Substitutions in a minibinder against taurine–pyruvate aminotransferase

The target was taurine–pyruvate aminotransferase from Pseudomonadota, represented by a sequence that may be a single domain of the enzyme.

Target sequence: MAIANLKALRDENHVTNVRDNTGPYLQKTLREVFDNHPLIGEVQGTGLVAALQFAEDKSTRRRFANENELAWRCRTIGFEEGVIIRSTLGRMIMAPALIAGRSELDELVEKTKRAIDRTAKEAGLL

Starting binder, a helical design of 90 residues: SHMSFEELIGRLSKLVKEIAEELKRQGSPAFAAEFKLYMNDVIQFVKETKAKDPKLVRRYLRLVRKQMSPLLYEAFEYIRDIVEEYYASQ

A model of the two together, with the target as the first chain:
């Protein structure tokens, strides 16, 4: 195995950029897009890690009985939209690359929203 | 020689762990975490589809590569190569 040929990578400048720039940008962008979305009960996360929790009733945060199936379907539709989003316990999880810039984050959020909206329409929820 | 599905999963899991540990040892824990997260997505996808559709798996790999840091592409290629070895052995 050629593990010994793997080049060393340095986190330092990228971690600072996430702390000061792209992390806050992603978190703000997600809230702007999803805080008023009828099927997202909570936007969770920090830095470049975020979760969008599906909720059947936003005011009480009551969860869908089939939340795992809904999230799994959304992951599949995300793949069709050209975005990797993860499904766990009725949540859509995103963790874009450490070096992603703002434009890559915009694309991620846009595609994630399209995947969520398509999932909702398919399930008769929008 | 033939590679079983169980051998595929085992080799993927082992290599992901080894590469992530090497990245951490070299002072790159954030890149190590990114690599593990994306490669665990790949392993989960391969498990869920049972690797039965090579075109689908290859498409997923291309999307994962597109979303991860380019600095990790060399590490990713080791993972992709195991997947291709599996299909070549079928």
């Amino acid at each position: 195995m050629a593990i010994a040929n793997l080049k060393a990578l340095r986190d330092e400048n990228h971690v600072t950029n996430v702390r000061d720039n792209t992390g806050p940008y992603l978190q703000k962008t997600l809230r702007e897009v999803f805080d008023n979305h009828p099927l997202i009960g909570e936007v969770q996360g920090t830095g470049l890690v975020a979760a969008l929790q599906f909720a059947e009733d936003k005011s009480t945060r009551r969860r869908f009985a089939n939340e795992n199936e809904l999230a799994w379907r959304c992951r599949t539709i995300g793949f069709e939209e050209g975005v990797i989003i993860r499904s766990t316990l009725g949540r859509m999880i995103m963790a874009p690359a450490l070096i992603a810039g703002r434009s890559e984050l915009d694309e991620l959020v846009e595609k994630t929203k399209r995947a969520i909206d398509r999932t909702a329409k398919e399930a008769g929820l929008l | 020689s033939h590679m079983s599905f169980e051998e595929l999963i085992g080799r993927l899991s082992k290599l992901v762990k080894e590469i992530a540990e090497e990245l951490k040892r070299q002072g790159s824990p954030a890149f190590a975490a990114e690599f593990k997260l994306y490669m665990n997505d790949v392993i989960q996808f391969v498990k869920e589809t049972k690797a039965k559709d090579p075109k689908l798996v290859r498409r997923y790999l291309r999307l994962v590569r597109k979303q991860m840091s380019p600095l990790l592409y060399e590490a990713f290629e080791y993972i992709r190569d195991i997947v291709e070895e599996y299909y070549a052995s079928q």

The site on the target ran from the N-terminal helix and following loop (I3, L9, D11), across the loop from A95 to I99, to a patch where hydrophobic F79 and I84 lay near positively charged R75 and R86. All structures and binding effects were computed rather than measured, and they may be mistaken. Each mutant was made from, and compared with, the best design so far, called the current lead.

Mutant 1. S28D was disfavored by the calculation. Binder S28, in the loop between helices 1 and 2, had only brushed target L9, R10 and D11. An aspartate there could be repelled by target D11, but the mutant could not be placed reliably on the target, so this remained an inference. The starting design was retained.

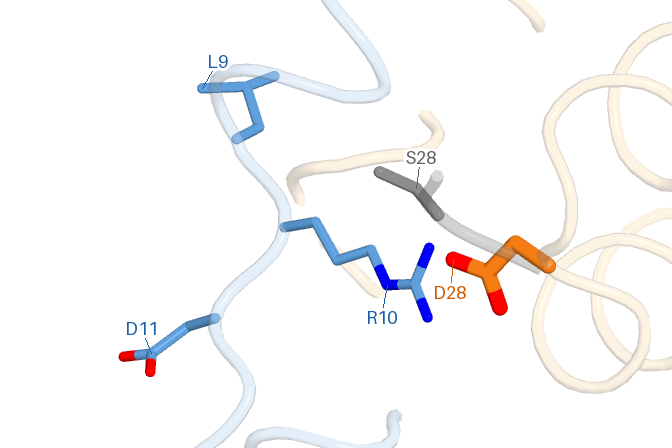
S28D is shown with the old side chain in gray, the new one in orange, and target L9, R10 and D11 in blue. Each close-up shows one of several predicted models, with close polar atoms joined by dashes; the text goes by what most predictions agree on, which may be fewer bonds.

Mutant 2. P29K with S69V came out far behind in the prediction, and neither was kept. Binder P29 had grazed target D11 from the start of helix 2, while binder S69, in the loop before helix 4, had rested against target I99. No dependable binding arrangement emerged. Proline and serine both suit the beginnings of helices, so either replacement might have disturbed the local backbone.

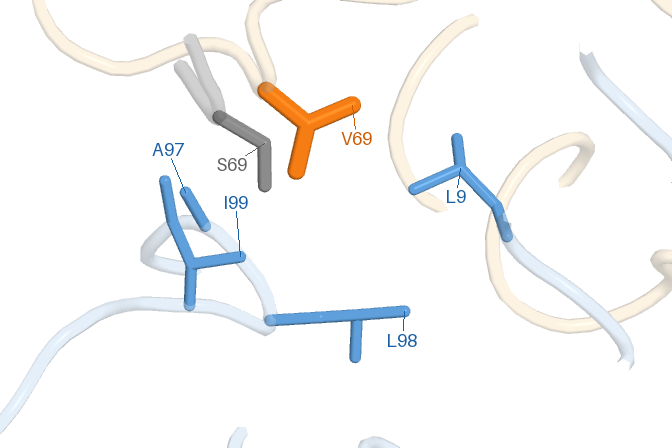
S69V is shown with target L9, A97, L98 and I99.

Mutant 3. Y38V with M68W was inferior by the score and was dropped. Binder Y38 in helix 2 had hydrogen-bonded to the backbone of target A95, and binder loop residue M68 had made only marginal contact with target A97. A valine side chain cannot form that bond, and tryptophan may have crowded the loop. The mutant's placement was too uncertain to confirm either explanation.

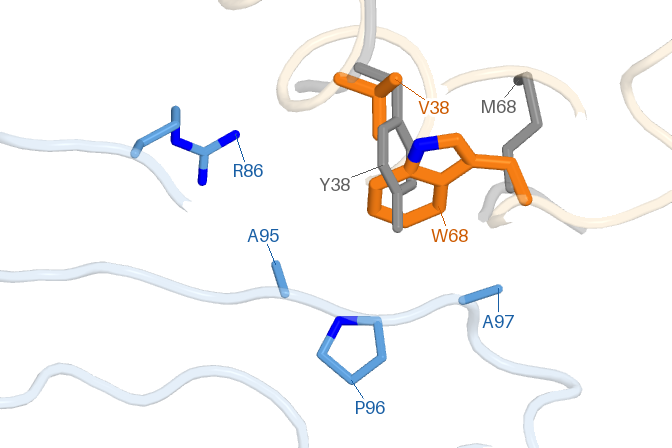
Y38V and M68W are shown with target R86, A95, P96 and A97.

Mutant 4. L71F came out about level with the current lead, which stayed in place. Binder L71 in helix 4 had packed against target L9, whereas the phenylalanine only skimmed target R10. The larger hydrophobic side chain thus found no closer fit, although giving up the leucine contact carried no evident cost.

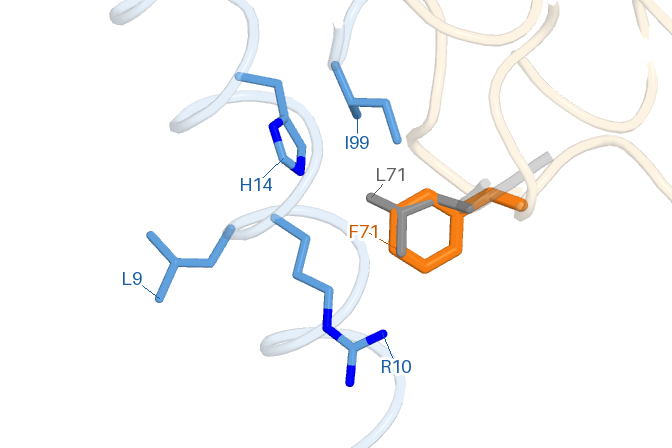
L71F is shown with target L9, R10, H14 and I99.

Mutant 5. E34M was predicted to destabilize the complex and was discarded. Binder E34 in helix 2 had lain against target A97 and hydrogen-bonded to the backbone of target L98. Methionine has similar reach but lacks a carboxylate to accept a bond from a backbone amide. Loss of that anchor was a plausible cause, though no trustworthy model of the new contacts was obtained.

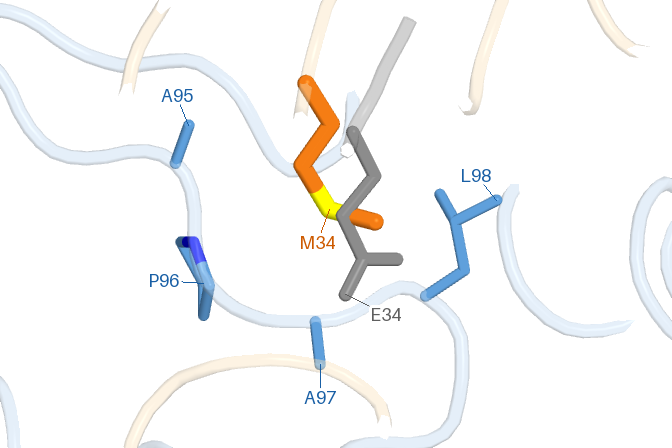
E34M is shown with target A95, P96, A97 and L98.

Mutant 6. Y60F with L71N came out far ahead in the prediction and became the current lead. In binder helix 3, F60 kept the ring's packing against target F79 and I84 but lost the tyrosine's hydrogen bond to target R75. Binder N71 still touched target L9. Elsewhere, binder I19 gained contact with target I3 and binder E74 bonded to the backbone of target K7, while binder E48 and V64 lost their packing against target W72 and I84, respectively. Removing a hydroxyl beside a hydrophobic patch may have lowered the cost of shedding water, or asparagine may have let helix 4 settle differently. Neither substitution was tested alone, so the gain belonged to the pair.

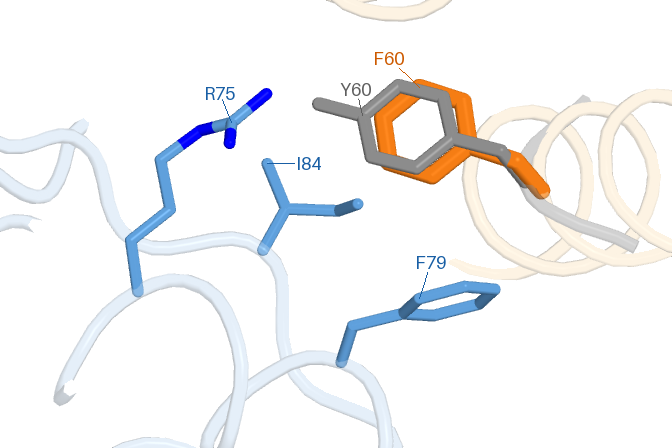
Y60F is shown with target R75, F79 and I84.

Mutant 7. F60N was strongly disfavored by the calculation, and F60 was retained. The asparagine hydrogen-bonded to target R75 and still touched target F79, but no longer reached target I84. Binder F45 also parted from target F79, binder E48 lost its salt bridge to target R75, and binder D41 switched its bridge from target R86 to R75. A polar bond at position 60 appeared to be a poor exchange for a ring covering both hydrophobic residues.

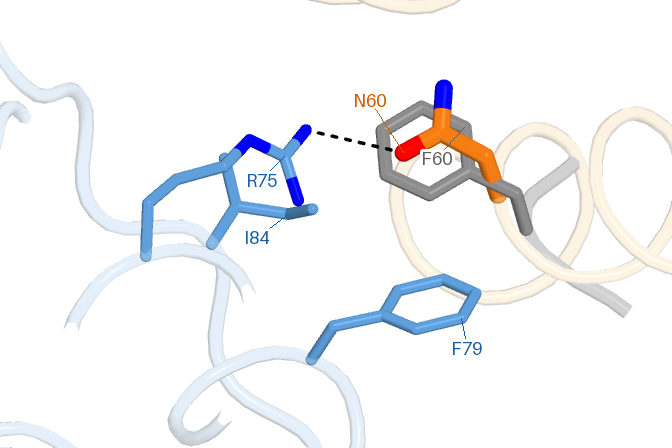
F60N is shown with target R75, F79 and I84.

Mutant 8. L37W came out behind in the prediction and was not adopted. Binder L37 in helix 2 had leaned on target R86, and tryptophan extended this contact to target I93, M94 and A95. Binder D41 gained a salt bridge to target R75, but binder Q67 and E74 lost their hydrogen bonds to the backbones of target I84 and K7. The bulky ring may have shifted the binder, adding local packing at the expense of more distant contacts.

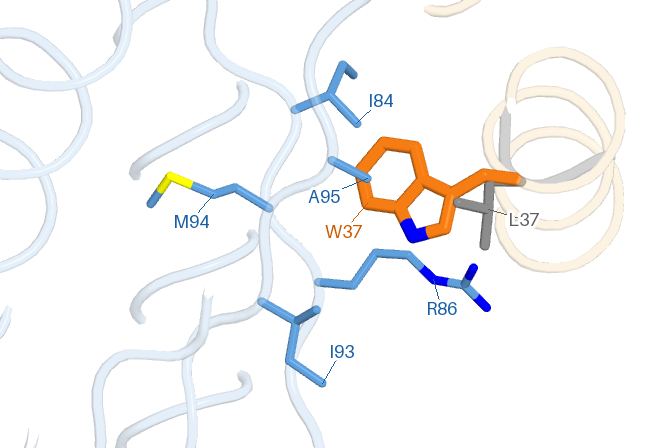
L37W is shown with target I84, R86, I93, M94 and A95.

Mutant 9. Q26W with F60R was far inferior by the score, leaving the current lead unchanged. In binder helix 1, position 26 traded contact with target A8 for K7. Binder R60 still lay against target F79 and I84 but brought a positive charge close to target R75, and the salt bridge of binder D41 again moved from target R86 to R75. Charge repulsion was a likely contributor, although the tryptophan's share could not be separated.

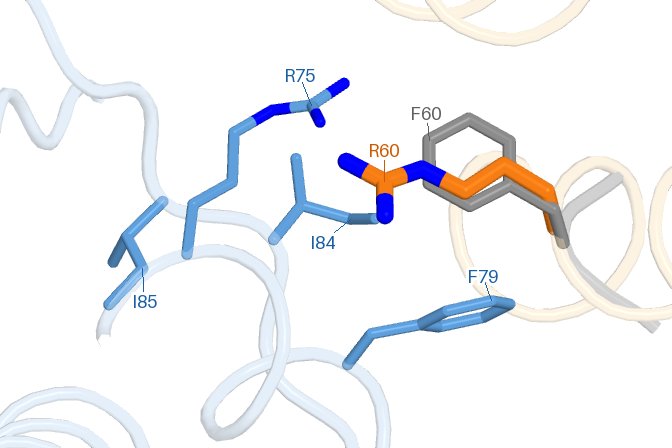
F60R is shown with target R75, F79, I84 and I85.

Mutant 10. S28A was predicted to stabilize the complex and joined Y60F and L71N in the current lead. In the preceding lead, binder S28 had touched target L9 and hydrogen-bonded to its backbone. Alanine gave up that bond and nestled against both target L9 and D11. Binder E48 and E74 gained packing with target W72 and L6, while binder Q67 lost its contact with target V83 and its bond to the I84 backbone. Taken with S28D, this suggested that a small, uncharged side chain suited the close approach of the two loops.

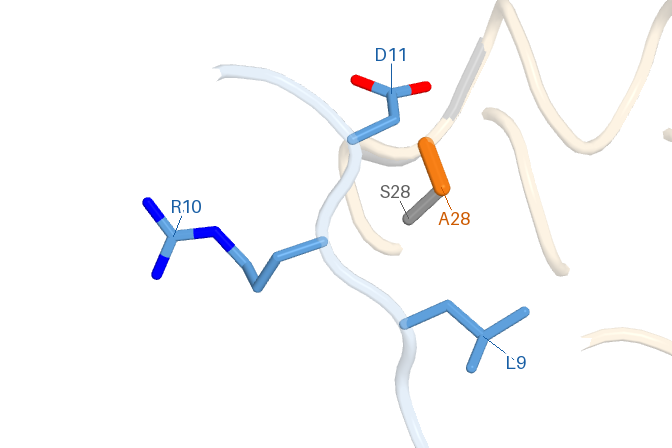
S28A is shown with target L9, R10 and D11.

Mutant 11. E22K with E34M was predicted to destabilize the complex greatly, and both were discarded. In binder helix 1, K22 kept the contact with target I3 and added target L6. Binder M34 touched target A95, giving up the glutamate's packing against target A97 and its bond to the L98 backbone. Binder A28 and A30 also lost their packing against target D11. The result agreed with E34M alone, but its greater size could not be assigned to E22K because the current lead had changed in between.

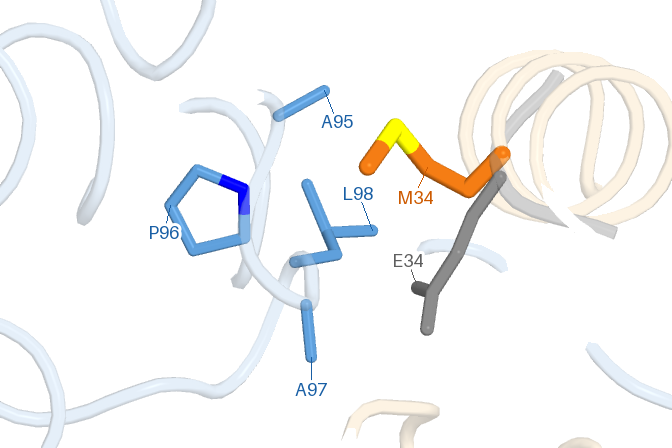
E34M is shown with target A95, P96, A97 and L98.

Mutant 12. S13K was neither favored nor disfavored by the calculation and was not kept. Neither serine nor lysine at this position in binder helix 1 made a persistent contact with the target, which probably explained why the added charge mattered little.

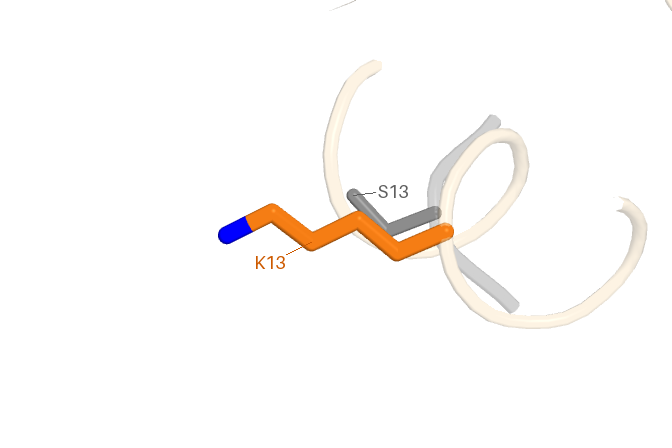
S13K is shown, with no target residue near enough to draw.

Mutant 13. K24E was about equal by the score, and the current lead stood. This position in binder helix 1 had no steady partner on the target before or after, and it appeared to tolerate even a charge reversal.

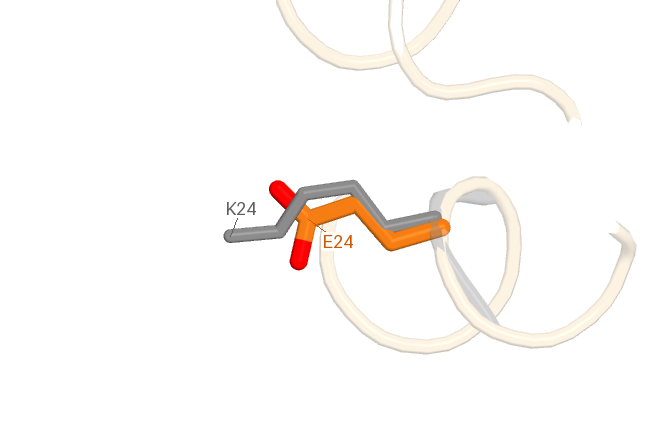
K24E is shown, with no target residue within drawing range.

Mutant 14. K14E left the predicted stability of the complex essentially unchanged and was not carried forward. Neither side chain engaged the target consistently from this part of binder helix 1. Binder Q67 regained its contact with target V83 and its bond to the I84 backbone, without evident benefit.

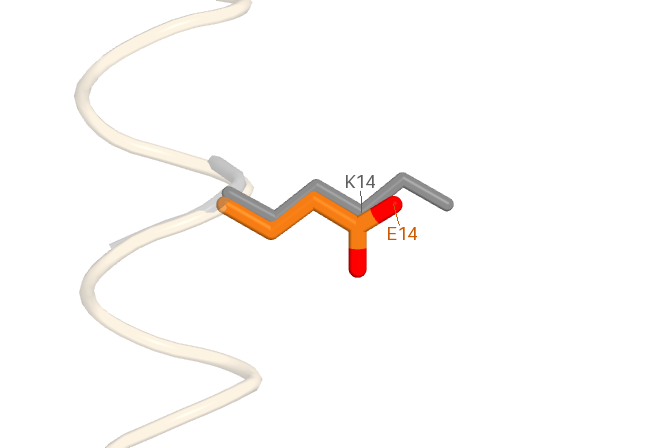
K14E is shown, with no target residue close enough to appear.

Mutant 15. V46A came out roughly even in the prediction and was set aside. Position 46 in binder helix 2 made no lasting target contact in either form. The same contacts of binder Q67 returned, while binder E22 parted from target I3, suggesting that these contacts could shift with little net effect.

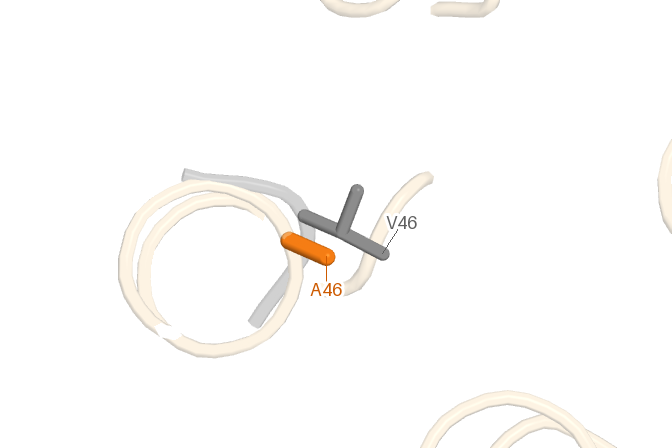
V46A is shown, with no target residue near enough to include.

Mutant 16. A28Y with F60Y came out far behind in the prediction, and neither was kept. Binder Y28 touched target D11 but no longer L9. Binder L23 and F31 also lost target L9, and binder Q26 lost target A8, as though the large ring had pried the loops apart. Binder Y60 kept its packing against target F79 and I84 and restored the hydrogen bond to target R75. Crowding at position 28 was a plausible cause, but the restored hydroxyl may also have contributed.

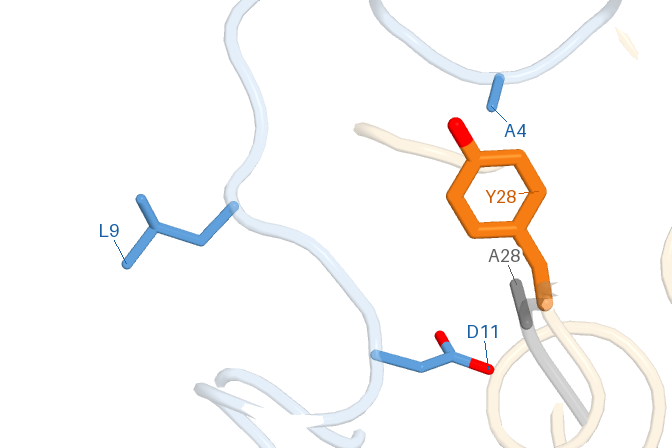
A28Y is shown with target A4, L9 and D11.

The best design overall was mutant 10, carrying S28A, Y60F and L71N. It came out far ahead of the starting design in the prediction, and its interface was modelled with confidence.

Final sequence: SHMSFEELIGRLSKLVKEIAEELKRQGAPAFAAEFKLYMNDVIQFVKETKAKDPKLVRRFLRLVRKQMSPNLYEAFEYIRDIVEEYYASQ

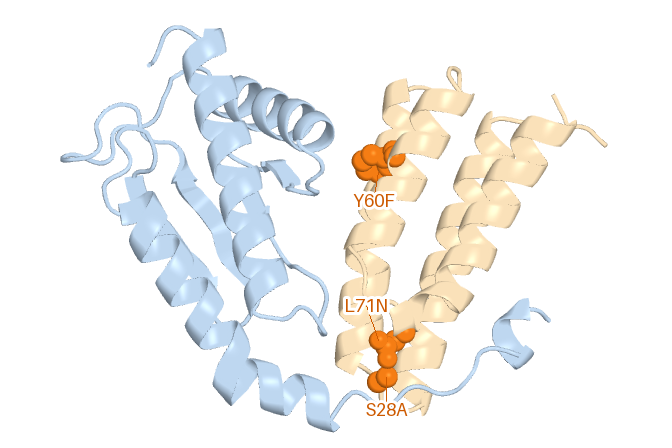
The final complex is shown with the target in pale blue, the binder in pale orange, and the side chains changed by S28A, Y60F and L71N as orange spheres.

The predictions favored a binder with a nonpolar aromatic ring at position 60 covering target F79 and I84, surrounded by binder F45, L56 and L63. At the edge of that patch, acidic binder D41 and E48 paired with target R86 and R75, though neither was varied. Binder position 34 was best as glutamate, bonded to the backbone of target L98. Position 28 was best as a small alanine beside target L9 and D11, where binder A30 and F31 made backbone hydrogen bonds to D11. Binder S69 and Y38 were retained and N71 was adopted, each on the evidence of a paired substitution only, while binder positions 13, 14, 24 and 46 tolerated the changes tried.

The calculations disfavored asparagine at binder position 60, aspartate at 28, methionine at 34 and tryptophan at 37, as well as pairs that included arginine at 60 or tyrosine at 28. Overall, they favored snug packing across the whole site over an extra bond or a larger side chain that cost contacts elsewhere.